The target was a PadR family transcriptional regulator from Alphaproteobacteria.

Target sequence: MKNKSHDDGHDHGHDGKHHRHHRAREGKRPFDYGELRLLLLTMIAGNPSHGYDLMKAIEERMGGSYSPSPGVIYPTLAWLEDMGYATIDIDQPGRKRYRITSEGEAFLIANKASADELVARVSTARGDGVAPVPASIIRAMENVKLALRLRLRGPLEDQSAETIASALDAAAKTIERS

Starting binder sequence: EEESESERERLIRELTEALEKLAEKHGKRGRALLRLFQQVARSEDEEEFRKLYEILKRIHARLASQ

Predicted starting complex, target first:
Amino acid sequence: MKNKSHDDGHDHGHDGKHHRHHRAREGKRPFDYGELRLLLLTMIAGNPSHGYDLMKAIEERMGGSYSPSPGVIYPTLAWLEDMGYATIDIDQPGRKRYRITSEGEAFLIANKASADELVARVSTARGDGVAPVPASIIRAMENVKLALRLRLRGPLEDQSAETIASALDAAAKTIERS
Amino acid sequence: EEESESERERLIRELTEALEKLAEKHGKRGRALLRLFQQVARSEDEEEFRKLYEILKRIHARLASQ
């Protein structure tokens, strides 16, 4: 009696069956292109960055659950530059570093609620070994950073500087006591 | 109606007109700035409006001088 039926099947498509029933997962991205514009610009505002580093930072902050492709990131960065929201520095030959402009800062302020929500969405997937920071705290910190950046672009008298410093000191004290 | 234009409505009209002229000269960047101000003009938060108005006015002055 010869056993020639059942090869060691090389077709293991059974693993794919569960994914065929999750249409919402396949058709949904964490960010639409408008949201990605805001996210990237927010990240650049925090730190001038190269496109590759932004791509990796998103992947890392989301714990690998989303890995944006170069075909998504680089056109989005080009759009930001074309609109005048970001400008390019060259800190090394052949490498573009994106920096936010005054126009870009105005854009973030006008879309603050959406930008804050995107930052929160990303930070729930932090992988830096620190317990996740609540989204509301991250949002508040980004708001403070933006407020300072805008205020410090103009003249700052000593009295105003002292007022700002006192507010920040009070916030630190409140944080320590909670 | 027109006889009762508020200060805010006047600032919106004047900067919109300025940004429309800028858009004729500066293509995509000018049109982007105009669209952004149109969004700002719809803000119900007066403090937000005044802050963004001043920023956009300064940006306009810079670009118009180029």

All structures and effects on binding described here were computed with a model, not measured.

## Mutant 1: K28R and R62M

The binder's Lys28, on helix 2, formed a salt bridge with target Asp82 and lay against Met83, while its Arg62, on helix 3, paired with target Glu103. In terms of predicted binding, K28R with R62M made the binder far inferior to the starting design. Arg28 kept the salt bridge but lost Met83, and Met62 made no lasting contact. Removing the charge opposite Glu103 was a plausible cause, although the swaps were not separated.

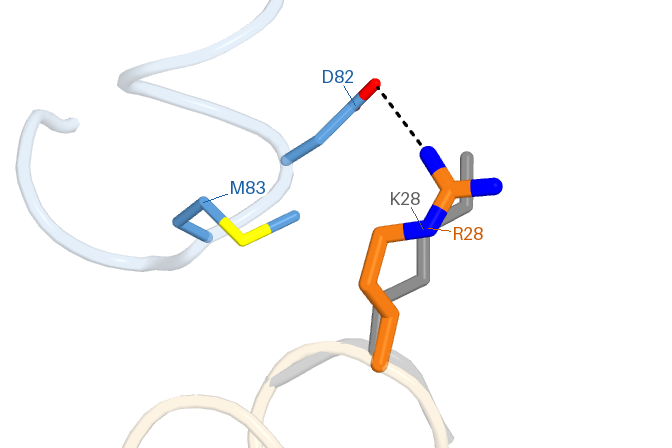
K28R beside target Asp82 and Met83, with the old side chain in gray, the new one in orange and target residues in blue. Dashes in these pictures mark polar contacts in a single prediction; the description keeps to bonds found in a majority of the models.

## Mutant 2: L36V and L56F

Leu36, on binder helix 2, rested on target Ala106 and Phe107, and Leu56, on helix 3, only grazed Ala106. With both swaps installed, the binder was predicted to be much weaker, and it could not be placed reliably on the target. Valine may have been too short for this hydrophobic patch, or phenylalanine too bulky beside it.

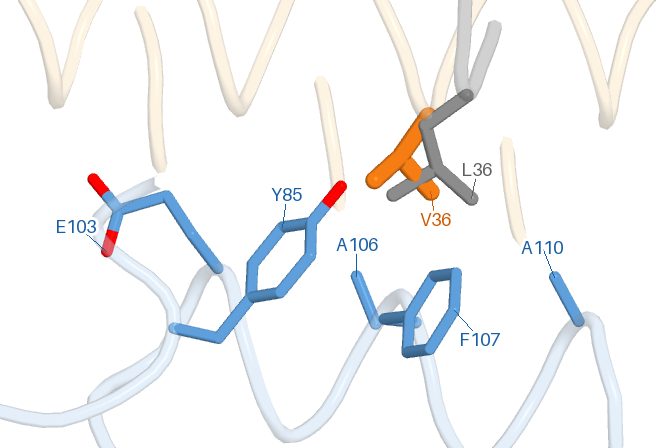
L36V among target Tyr85, Ala106, Phe107 and Ala110.

## Mutant 3: L36F and L63R

Here Leu36 was enlarged, and Leu63, a helix 3 residue at the fringe of target Glu103, became arginine. The computed effect on target engagement was a large reduction. No dependable complex emerged, so any benefit from a positive charge near Glu103 could not be judged. The aromatic ring may have crowded target Ala106 and Phe107.

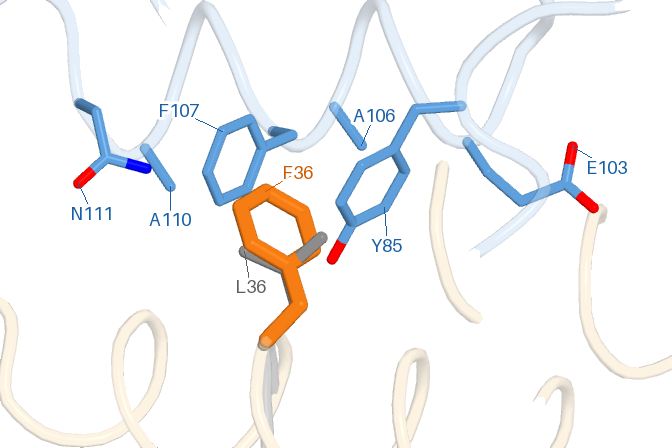
L36F overlaid on the earlier design's pose, near target Tyr85, Ala106 and Phe107.

## Mutant 4: L36F and K51G

L36F was next paired with removal of the Lys51 side chain, which lay along target Ile109 from binder helix 3. In predicted binding, this was a long step backward, again without a well-defined complex. Two such results cast suspicion on Phe36, though glycine could also have loosened helix 3.

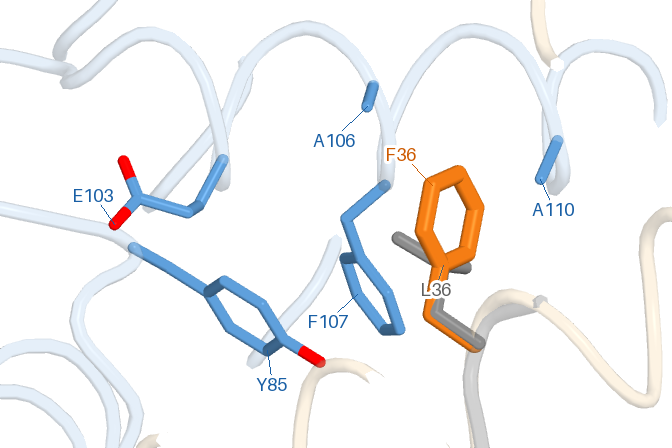
L36F overlaid on the earlier design's pose, facing target Ala106, Phe107 and Ala110.

## Mutant 5: Q39K and E48I

Gln39, on binder helix 2, hydrogen-bonded to target Asn111 and the backbone of Ala110. Glu48, on helix 3, brushed target Ile109 and Ala110. When binding was modelled, the result was a gain, and this mutant became the current lead.

Lys39 retained the Asn111 bond alone, and Ile48 packed against target Lys112. Elsewhere, binder Val40 met Ala110 as Leu52 left it, and Arg29 traded its Glu103 salt bridge for hydrogen bonds to the backbone of target Glu81 and Asp82. Added nonpolar packing may have helped, but neither swap could be credited alone.

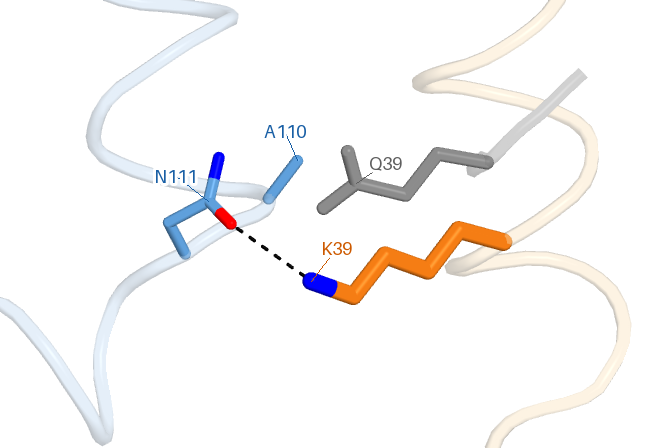
Q39K beside target Ala110 and Asn111.

## Mutant 6: R29H and I48L

Besides its backbone bonds, Arg29 on binder helix 2 leaned on target Met83 and Gly84, while Ile48 touched target Lys112. The two swaps left the binder far inferior to the current lead in expected binding, with its placement uncertain. Histidine lacks the reach and multiple hydrogen-bond donors of arginine, making it a likelier cause than the conservative change at 48.

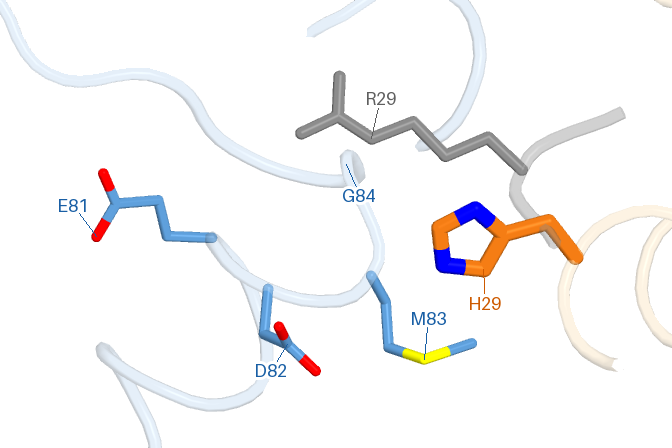
R29H near target Glu81, Asp82, Met83 and Gly84.

## Mutant 7: R29I and L52N

Arg29 was now replaced together with Leu52, which packed from helix 3 onto target Ala106 and Ile109. With these swaps in place, the binder was predicted to be much poorer, and no convincing arrangement was found. An isoleucine side chain cannot hydrogen-bond to the target backbone, and asparagine brought a polar group to a nonpolar surface. Either could have been responsible.

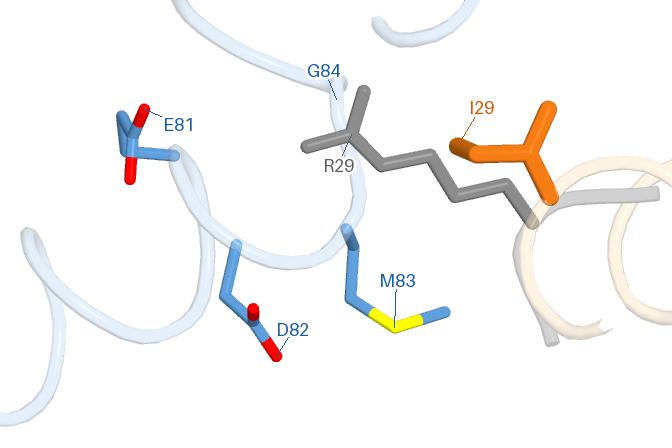
R29I overlaid on the earlier design's pose, near target Glu81, Asp82, Met83 and Gly84.

## Mutant 8: I55L and L56W

On binder helix 3, Ile55 contacted target Ser102, Glu105 and Ala106, and Leu56 skimmed Ala106. Modelled engagement fell sharply relative to the current lead. Leu55 kept the same partners, but Trp56 found no stable contact, and binder Leu36 shifted from target Ala106 toward Tyr85. The large indole probably disturbed the neighbouring packing.

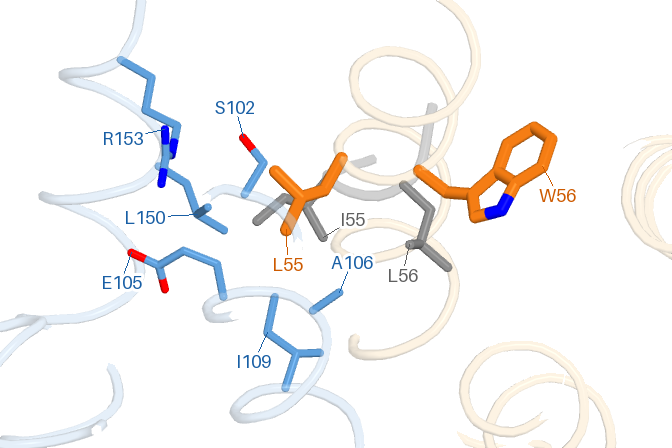
I55L and L56W near target Ser102, Glu105, Ala106 and Ile109.

## Mutant 9: K28T and L63N

The binder's Lys28 was ion-paired with target Asp82, and Leu63 was only marginally in contact with target Glu103. For predicted binding, these swaps were a step backward. Thr28 merely brushed target Met83, Asn63 had no persistent partner, and binder Leu52 lost target Ile109. The missing salt bridge was the simplest explanation.

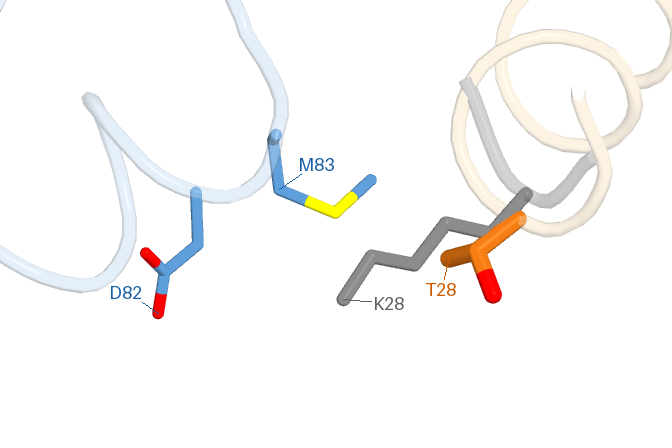
K28T beside target Asp82 and Met83.

## Mutant 10: K51Q and I55L

Both swaps lay on binder helix 3, where Lys51 touched target Ile109 and Ile55 touched Ser102, Glu105 and Ala106. The calculation showed a gain in binding, and the mutant became the current lead, also carrying Q39K and E48I.

Gln51 kept Ile109, Leu55 gave up Ser102, and both reached target Leu150, while binder Arg29 lost its bond to Glu81. The broader hydrophobic footprint may explain the gain. Leu55 was thus tolerated, pointing to Trp56 as the problem in mutant 8.

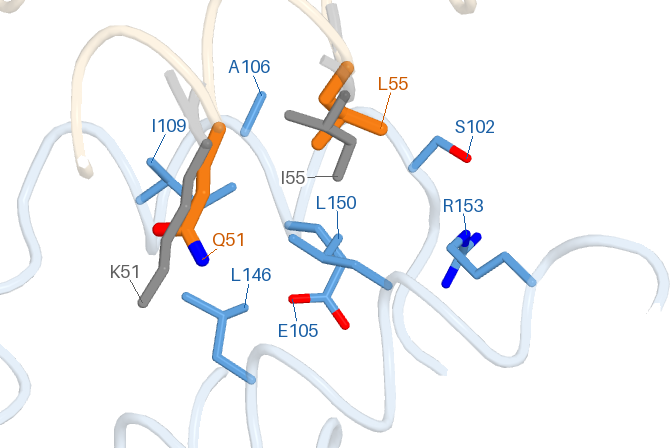
K51Q and I55L near target Glu105, Ala106, Ile109 and Leu150.

## Mutant 11: E24K and L36I

Glu24, on binder helix 1, had no regular contact with the target, whereas Leu36 now covered target Ala106, Phe107 and Ala110. In terms of predicted binding, the swaps made the binder inferior to the current lead. Lys24 stayed clear of the target. Ile36 kept those partners and added Tyr85, but binder Gln51 lost target Ile109. Branching nearer the backbone may have worsened the fit despite the extra contact.

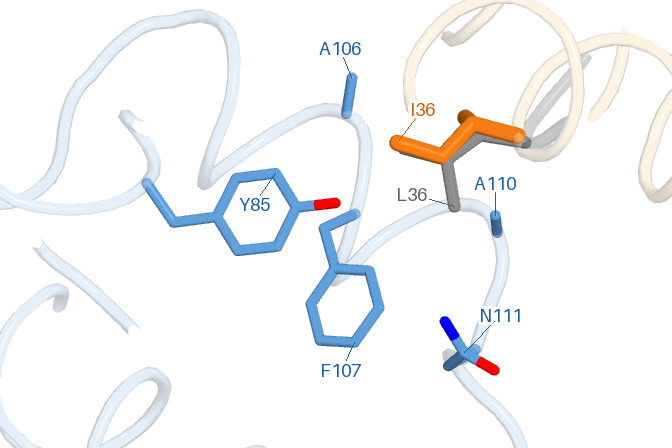
L36I among target Tyr85, Ala106, Phe107 and Ala110.

## Mutant 12: A32G and L36I

L36I was then combined with a swap of Ala32, a helix 2 residue in slight contact with target Met83 and Tyr85. With both installed, the binder was again expected to be weaker. Gly32 remained peripheral, Ile36 added Tyr85, and binder Lys28 regained Met83, but Ile48 and Gln51 both left target Ile109. The repeated decline implicated isoleucine at 36.

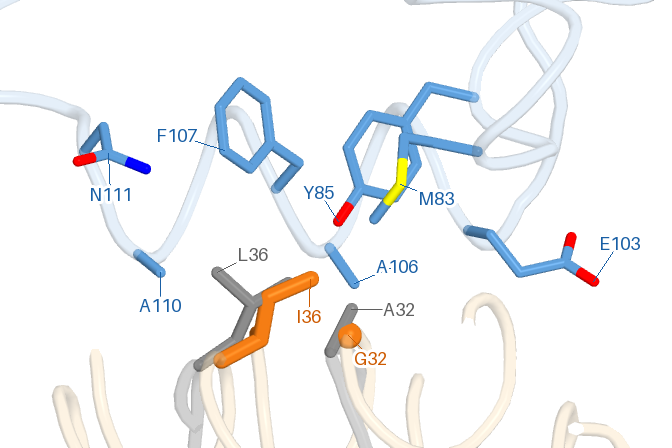
A32G and L36I near target Met83, Tyr85, Ala106 and Phe107.

## Mutant 13: K39R and I48K

The binder's Lys39 hydrogen-bonded to target Asn111, and Ile48 lay against target Ile109 and Lys112. Computed engagement was comparable to that of the current lead, which was retained. Arg39 preserved the hydrogen bond, and Lys48 kept Ile109 but not Lys112. Both positions appeared to accept another long side chain, unless opposing effects cancelled.

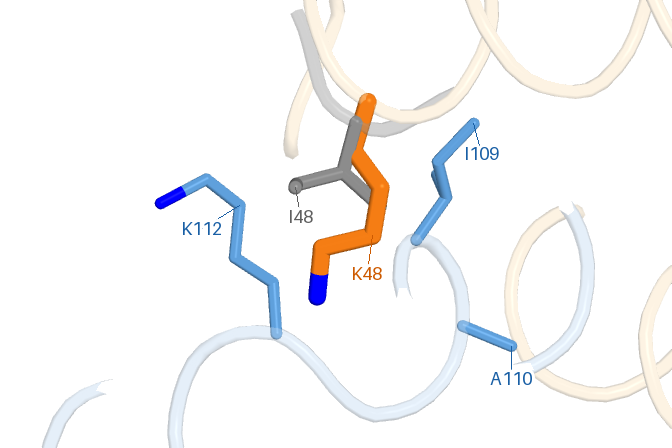
I48K near target Ile109, Ala110 and Lys112.

## Mutant 14: R29L and L36Q

On binder helix 2, Arg29 bonded to the backbone of target Asp82 and touched Met83 and Gly84, while Leu36 occupied the patch around target Phe107. In predicted binding, the pair was a major step backward, and the complex was poorly defined. A hydrogen-bond donor had become nonpolar and a hydrophobic residue polar, so both sites were probably mismatched.

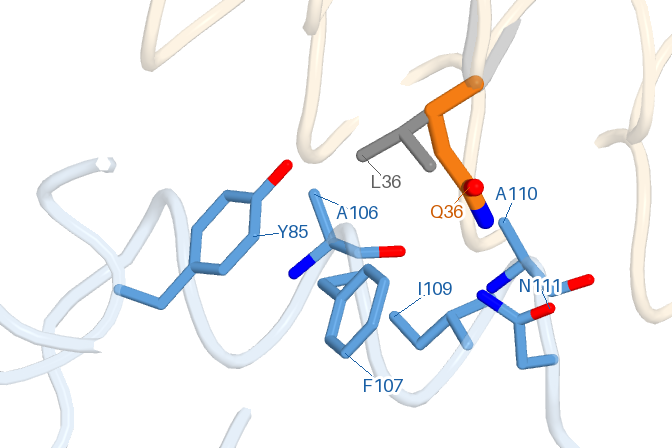
L36Q overlaid on the earlier design's pose, among target Tyr85, Ala106, Phe107 and Ala110.

## Mutant 15: K39T and L63Q

These swaps replaced Lys39, the binder's link to target Asn111, and Leu63, at the edge of target Glu103. The modelled result was a large loss of binding, with no reliable placement. Threonine may have been too short to reach Asn111, unlike glutamine, lysine and arginine. However, every mutant with a polar residue at 63 had also declined.

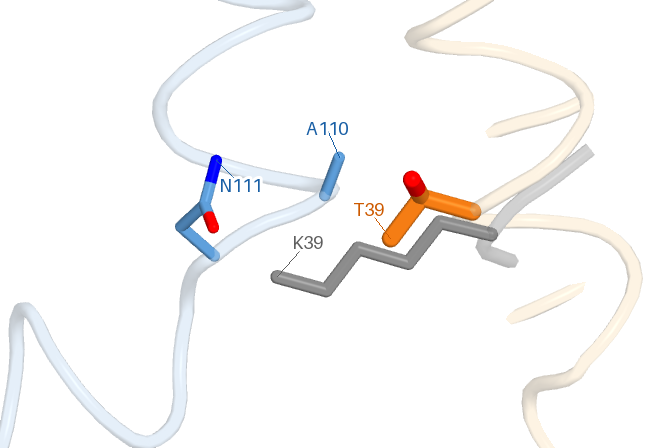
K39T overlaid on the earlier design's pose, beside target Ala110 and Asn111.

## Mutant 16: A32G and L52G

Binder Ala32 lightly touched target Met83 and Tyr85, and Leu52 packed against target Ala106 and Ile109. In terms of predicted binding, the two glycines made the binder superior to the current lead, and both were kept.

Gly32 stayed peripheral and Gly52 only grazed Ile109. Binder Lys28 regained target Met83, Arg29 recovered its Glu81 backbone bond, and Leu36 reached Tyr85, while Ile48 and Gln51 lost Ile109. Removing bulk may have let the helices settle differently, but the contacts did not fully explain the gain.

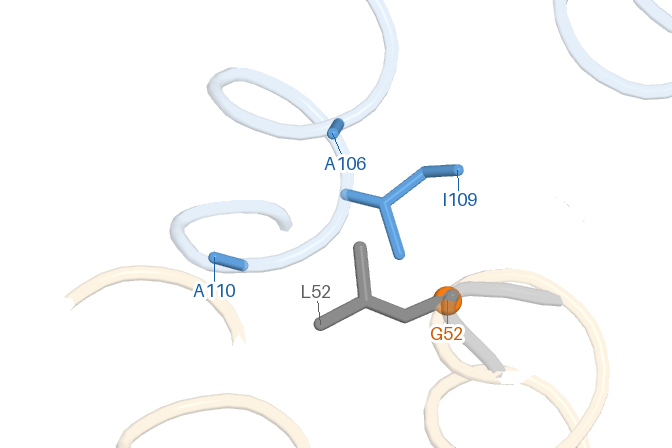
L52G near target Ala106, Ile109 and Ala110.

## The resulting design and the target's preferences

The best design was mutant 16, carrying A32G, Q39K, E48I, K51Q, L52G and I55L. It was predicted to bind far better than the starting design, through a confidently modelled interface.

Final binder sequence: EEESESERERLIRELTEALEKLAEKHGKRGRGLLRLFQKVARSEDEEIFRQGYELLKRIHARLASQ

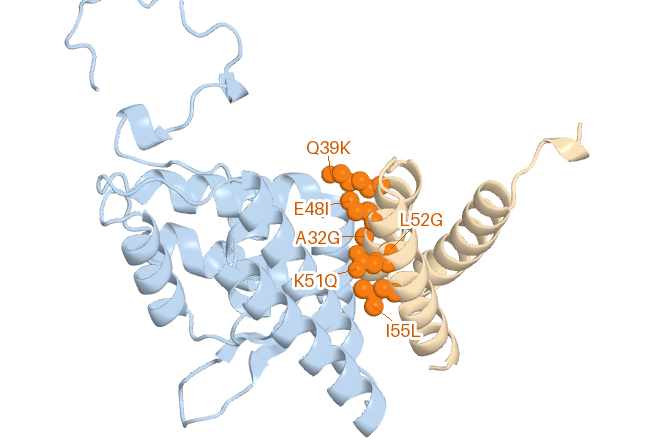
The final complex, with the target in pale blue, the binder in pale orange and side chains differing from the start as orange spheres.

The predictions favored a hydrophobic centre, with binder Leu36 against target Tyr85, Ala106, Phe107 and Ala110, flanked by Leu33, Val40, Leu55, Leu56 and Ile59. Around it they favored long, positively charged side chains: Lys28 for target Asp82, Arg29 for the backbone of Glu81 and Asp82, and Arg62 for Ser102 and Glu103. Binder position 39 suited a long hydrogen-bond donor reaching target Asn111. At the rim, Ile48 met target Lys112 and Gln51 met Leu150, while positions 32 and 52 together accepted glycine.

The predictions argued against replacing binder Leu36 or Arg29, placing aromatic bulk at 56, shortening 28 or 39, removing the charge at 62, and making 63 polar. Since all swaps came in pairs, these preferences were inferences, best supported at positions 36 and 29.